Mutating an antibody Fv against a DUF2187 protein

The target is a DUF2187 domain-containing protein from Levilactobacillus.

Target sequence: MAEIKIGDYVAAEKFGPLEHDFTGEVTKVYDNSVLVEIREYDPADKTAVGDMNNRAVVRKTAAKVTGHVADEN

Starting Fv, numbered sequentially along each chain: VH: EVQLVQSGAEVKKPGASVKVSCKASGYGFKTYSLHWVRQAPGQGLEWIGYIWLLKLTPTYARKFQGRVTMTADTSTSTVYMELSSLRSEDTAVYYCARLAKFKSNPRDYWGQGTLVTVSS VL: DVQVTQSPSSLSASVGDRVTITCRSSQSVSNGNGNDTLSWYLHKPGKAPQLLIYEISNRASGVPDRFSGSGSGTDFTLTISSLQPEDFATYYCQQYDSDSSTFGQGTKVEIK

All structures and binding changes here are computational predictions, not measurements.

1. The first candidate carries heavy-chain R107L, replacing a CDR-H3 arginine that has no lasting contact with the target. It is predicted to bind far worse and cannot be placed reliably, so the starting design remains the template. The contacts offer no explanation, though a hydrophobic side chain here might disturb the loop.

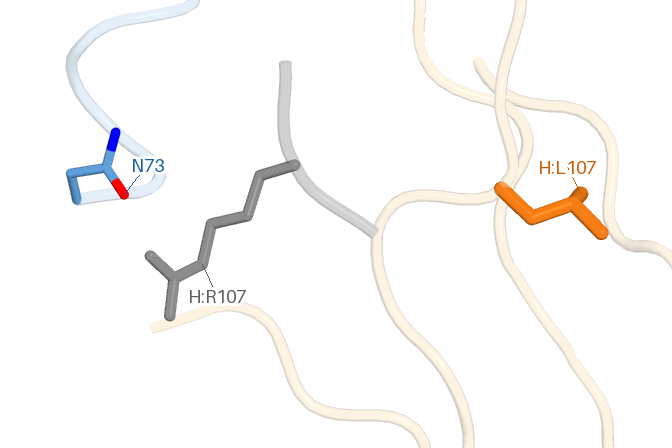
Heavy-chain R107L is laid onto the template's pose near target Asn73, with the old side chain gray, the new one orange and the target blue. Each close-up shows one of several predicted models, with close polar atoms joined by dashes; the discussion ignores those that don't recur across predictions.

2. Heavy-chain T31V changes a CDR-H1 threonine that rests against target Tyr9 and hydrogen-bonds to the backbone of target Thr66. The mutation is predicted to be harmless but is not kept. Valine lies against Thr66 instead, and this similarly sized, nonpolar replacement may make up for the lost bond.

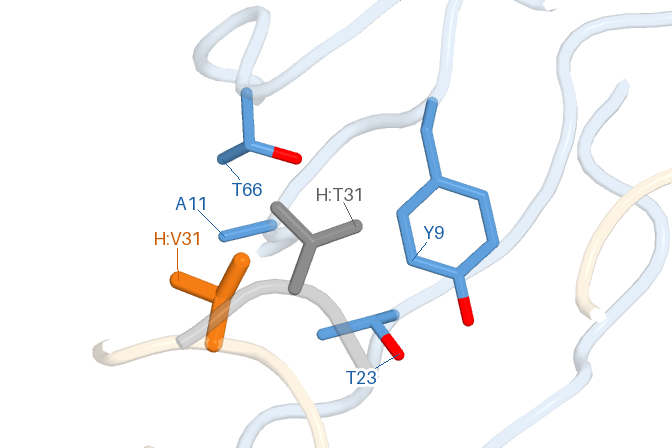
Heavy-chain T31V is shown with target Tyr9, Ala11, Thr23 and Thr66.

3. Heavy-chain R107N swaps the arginine that lacks a steady partner for a small amide. Predicted binding is essentially unchanged, and the template stays. Asparagine finds no steady partner either. Set beside leucine, it suggests that polarity matters more here than positive charge.

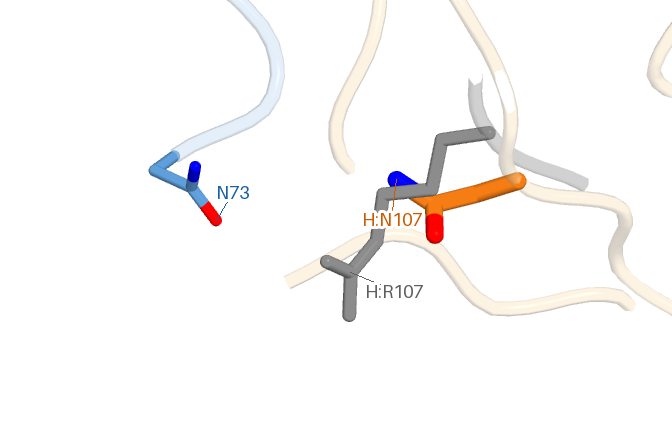
Heavy-chain R107N appears near target Asn73.

4. At the base of CDR-H3, heavy-chain R98Y replaces an arginine that forms a salt bridge with target Glu72. This is predicted to weaken binding and is dropped. With no trustworthy pose, the reason is uncertain, but a bulky, neutral ring may suit the loop's base poorly.

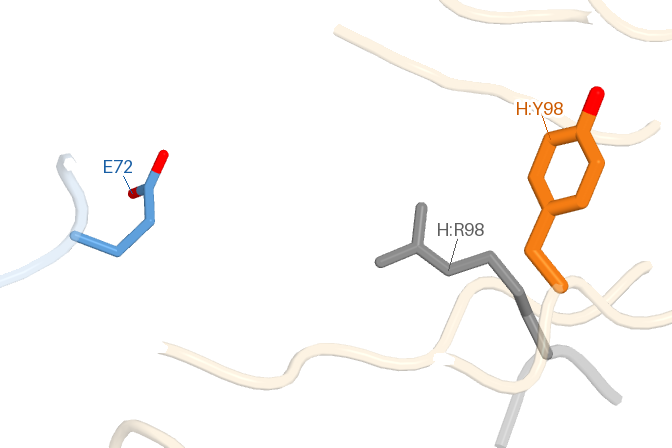
Heavy-chain R98Y is drawn with target Glu72.

5. Heavy-chain R98K shortens the same partner of target Glu72 while keeping its charge. The candidate is predicted to bind about as well as the template, which stands. Lysine makes no persistent target contact, so the salt bridge seems dispensable, although a new hydrogen bond from light-chain Asn33 to target Glu37 may compensate.

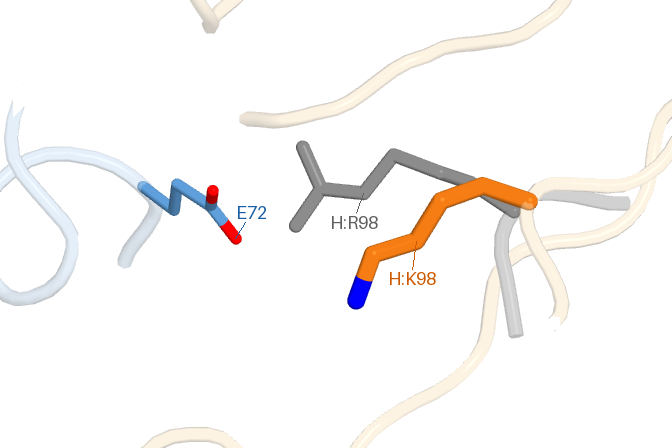
Heavy-chain R98K is drawn with target Glu72.

6. In CDR-H2, heavy-chain W52F shrinks the ring lying against target Glu40, Tyr41 and Asp42. The mutation is predicted to strengthen binding greatly, and this candidate becomes the template. Phenylalanine keeps those contacts, while heavy-chain Leu54 now reaches target Asp21 and Phe22. Heavy-chain Thr31 trades its hydrogen bond to target Thr66 for one from its backbone to target Thr23. The smaller ring probably lets the neighboring residues settle closer.

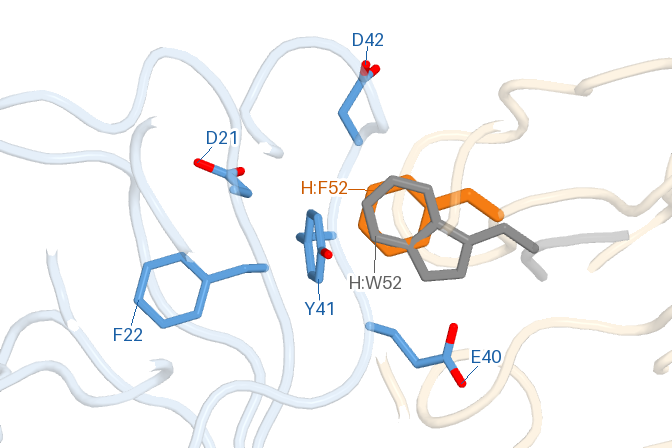
Heavy-chain W52F sits among target Asp21, Phe22, Glu40, Tyr41 and Asp42.

7. Light-chain N35Q lengthens a CDR-L1 amide that hydrogen-bonds to the backbone of target Ile38 and leans on target Tyr41. It is predicted to make little difference and is not retained. Glutamine only grazes target Tyr41, Lys46, Val49, Gly50 and Asn54, which suggests that the asparagine's contacts are not essential.

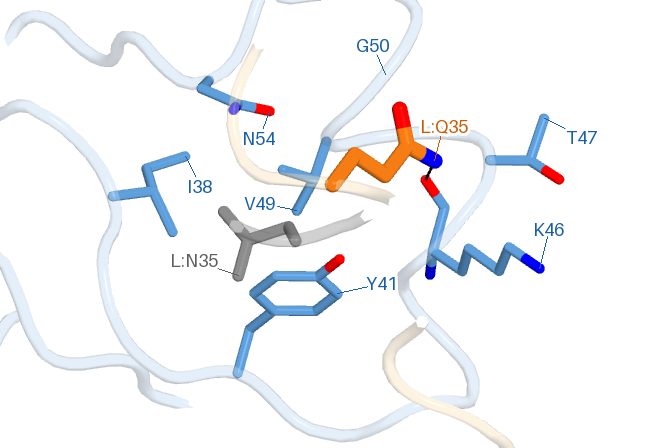
Light-chain N35Q is shown with target Ile38, Tyr41, Lys46, Asn54 and nearby residues.

8. This candidate combines heavy-chain F52L, at the ring covering target Glu40, Tyr41 and Asp42, with heavy-chain F102Y, at a CDR-H3 ring touching target Tyr9 and Arg39. It is predicted to bind worse, and neither mutation is kept. Leucine reaches only Glu40, while tyrosine leaves Tyr9 and adds a hydrogen bond to the Arg39 backbone. Lost aromatic coverage at position 52 is a plausible cause, but the two effects cannot be separated.

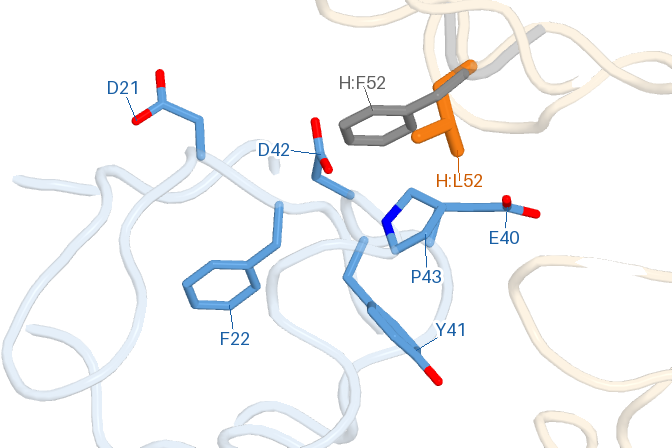
Heavy-chain F52L appears with target Asp21, Phe22 and Glu40 through Pro43.

9. Heavy-chain N105F puts a ring where a CDR-H3 asparagine hydrogen-bonds to target Glu72. The mutation is predicted to be very harmful and is discarded. Phenylalanine touches target Tyr9, Val69 and Glu72, but the hydrogen bond disappears, as does the one from heavy-chain Lys101 to the backbone of target Arg39. The added bulk may shift the loop, costing more than the new packing returns.

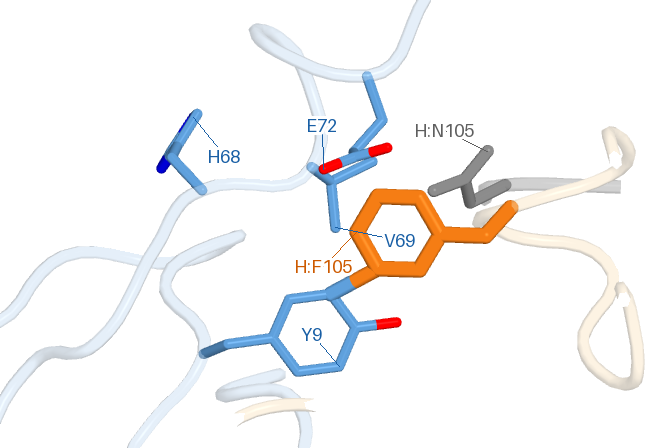
Heavy-chain N105F is shown with target Tyr9, His68, Val69 and Glu72.

10. Heavy-chain K101D comes with light-chain S98Q. The CDR-H3 lysine pairs with target Glu40 and hydrogen-bonds to the backbone of target Arg39, while the CDR-L3 serine touches target Tyr41. Together they are predicted to weaken binding severely, leaving the template unchanged. No dependable pose emerges. Repulsion between aspartate and Glu40 is a reasonable suspect, though glutamine may contribute.

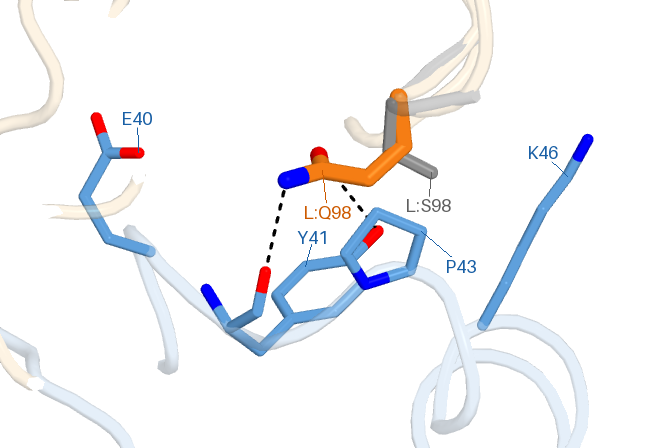
Light-chain S98Q is drawn with target Glu40, Tyr41, Pro43 and Lys46.

11. Heavy-chain F102G removes the ring touching target Tyr9 and Arg39, and light-chain S98V replaces the serine against target Tyr41. The pair is predicted to be helpful, and both enter the template. Glycine merely brushes Arg39, which heavy-chain Lys101 now lies along, and valine spans target Tyr41, Pro43 and Lys46. Valine may suit those rings and the lysine's hydrocarbon stem, while glycine may let CDR-H3 relax. Neither can be credited alone.

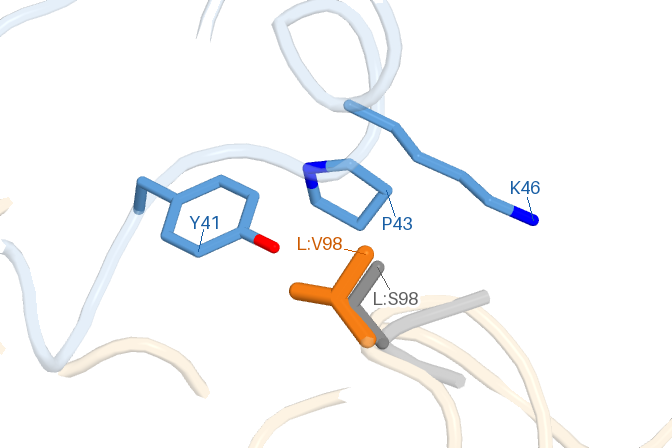
Light-chain S98V sits beside target Tyr41, Pro43 and Lys46.

12. Heavy-chain K101R changes the lysine that lies along target Arg39 and Glu40, bonding to the former's backbone and pairing with the latter's charge. The candidate is predicted to bind worse, so lysine stays. Arginine holds on to Arg39 but loses Glu40, suggesting that the charge needs lysine's particular reach and shape.

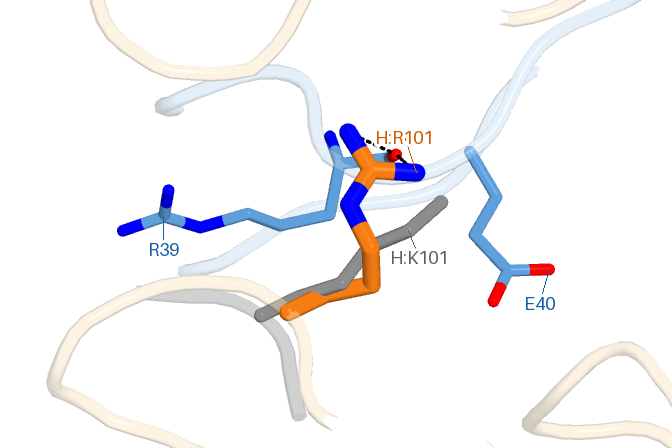
Heavy-chain K101R is shown with target Arg39 and Glu40.

13. Heavy-chain T59V alters a CDR-H2 threonine that skims target Pro43. Alongside it, light-chain N33S shortens a CDR-L1 asparagine that touches target Asn54 and hydrogen-bonds to the backbone of target Ile38. The combination is predicted to be harmful and is set aside. Valine settles against Pro43, but serine loses the bond and scarcely reaches Asn54, and heavy-chain Phe52 loses target Asp42. These losses may outweigh the gain, with either mutation potentially responsible.

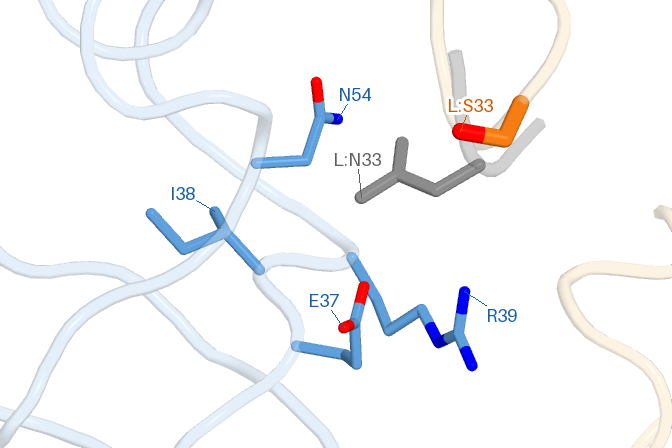
Light-chain N33S appears with target Glu37, Ile38, Arg39 and Asn54.

14. Heavy-chain Y32H replaces a CDR-H1 tyrosine that contacts target Tyr9 and Glu72 and hydrogen-bonds to the latter. This candidate is predicted to bind better and becomes the template. Histidine keeps the Tyr9 contact and the hydrogen bond without pressing against Glu72. A smaller polar ring may fit more comfortably, though no new contact explains the gain.

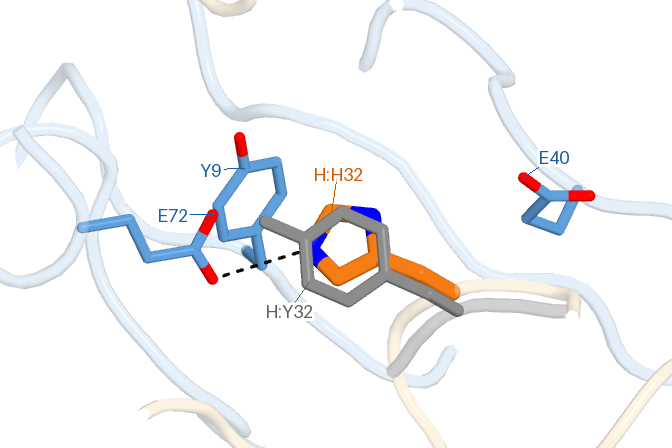
Heavy-chain Y32H is drawn with target Tyr9, Glu40 and Glu72.

15. Heavy-chain S33Y enlarges a CDR-H1 serine that hydrogen-bonds to target Glu40 through both backbone and side chain. It is predicted to weaken binding sharply and is not kept. Tyrosine rests on Glu40 and bonds to the backbone of target Tyr41, but the original bonds are gone, as are those from heavy-chain Thr31 to target Thr66. The ring probably prevents the close approach that serine allows.

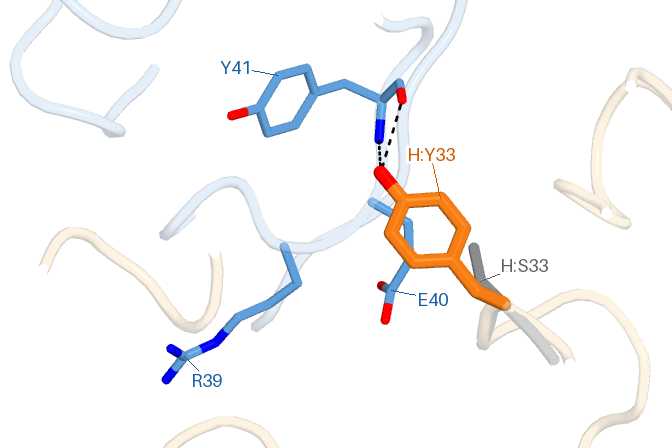
Heavy-chain S33Y is shown with target Arg39, Glu40 and Tyr41.

The best design carries heavy-chain Y32H, W52F and F102G with light-chain S98V, and it is predicted to bind far better than the starting Fv.

Final sequence: VH: EVQLVQSGAEVKKPGASVKVSCKASGYGFKTHSLHWVRQAPGQGLEWIGYIFLLKLTPTYARKFQGRVTMTADTSTSTVYMELSSLRSEDTAVYYCARLAKGKSNPRDYWGQGTLVTVSS VL: DVQVTQSPSSLSASVGDRVTITCRSSQSVSNGNGNDTLSWYLHKPGKAPQLLIYEISNRASGVPDRFSGSGSGTDFTLTISSLQPEDFATYYCQQYDVDSSTFGQGTKVEIK

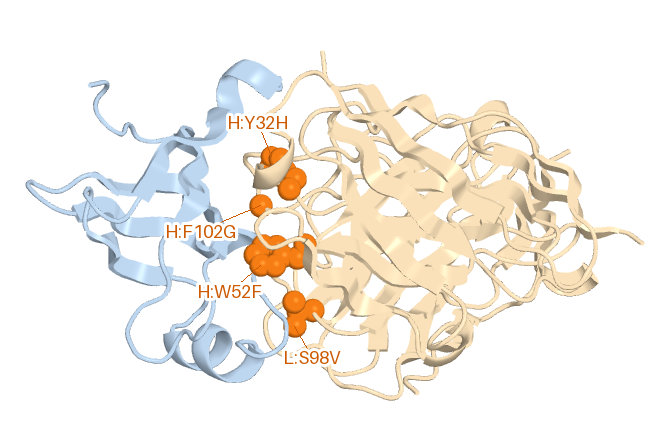
The whole final complex shows the target in pale blue and the binder in pale orange, with side chains that differ from the start as orange spheres.

The predictions favor a binder built around the target's Arg39 to Pro43 stretch. Target Glu40 is best served by the small hydrogen-bonding heavy-chain Ser33 and the positive charge of heavy-chain Lys101, with the compact aromatic heavy-chain Phe52 alongside. The small hydrophobic light-chain Val98 covers target Tyr41, Pro43 and Lys46, and is favored together with heavy-chain Gly102. Near target Tyr9 and Glu72, modest polar side chains are preferred, as in heavy-chain His32 and Asn105.

Heavy-chain positions 31 and 98 and light-chain position 35 appear to tolerate conservative changes. In the heavy chain, the predictions argue against bulky rings at 33, 98 and 105, leucine at 107, and even arginine in place of Lys101. Extra packing tends not to improve predicted binding when it displaces the hydrogen bonds around target Arg39, Glu40 and Glu72.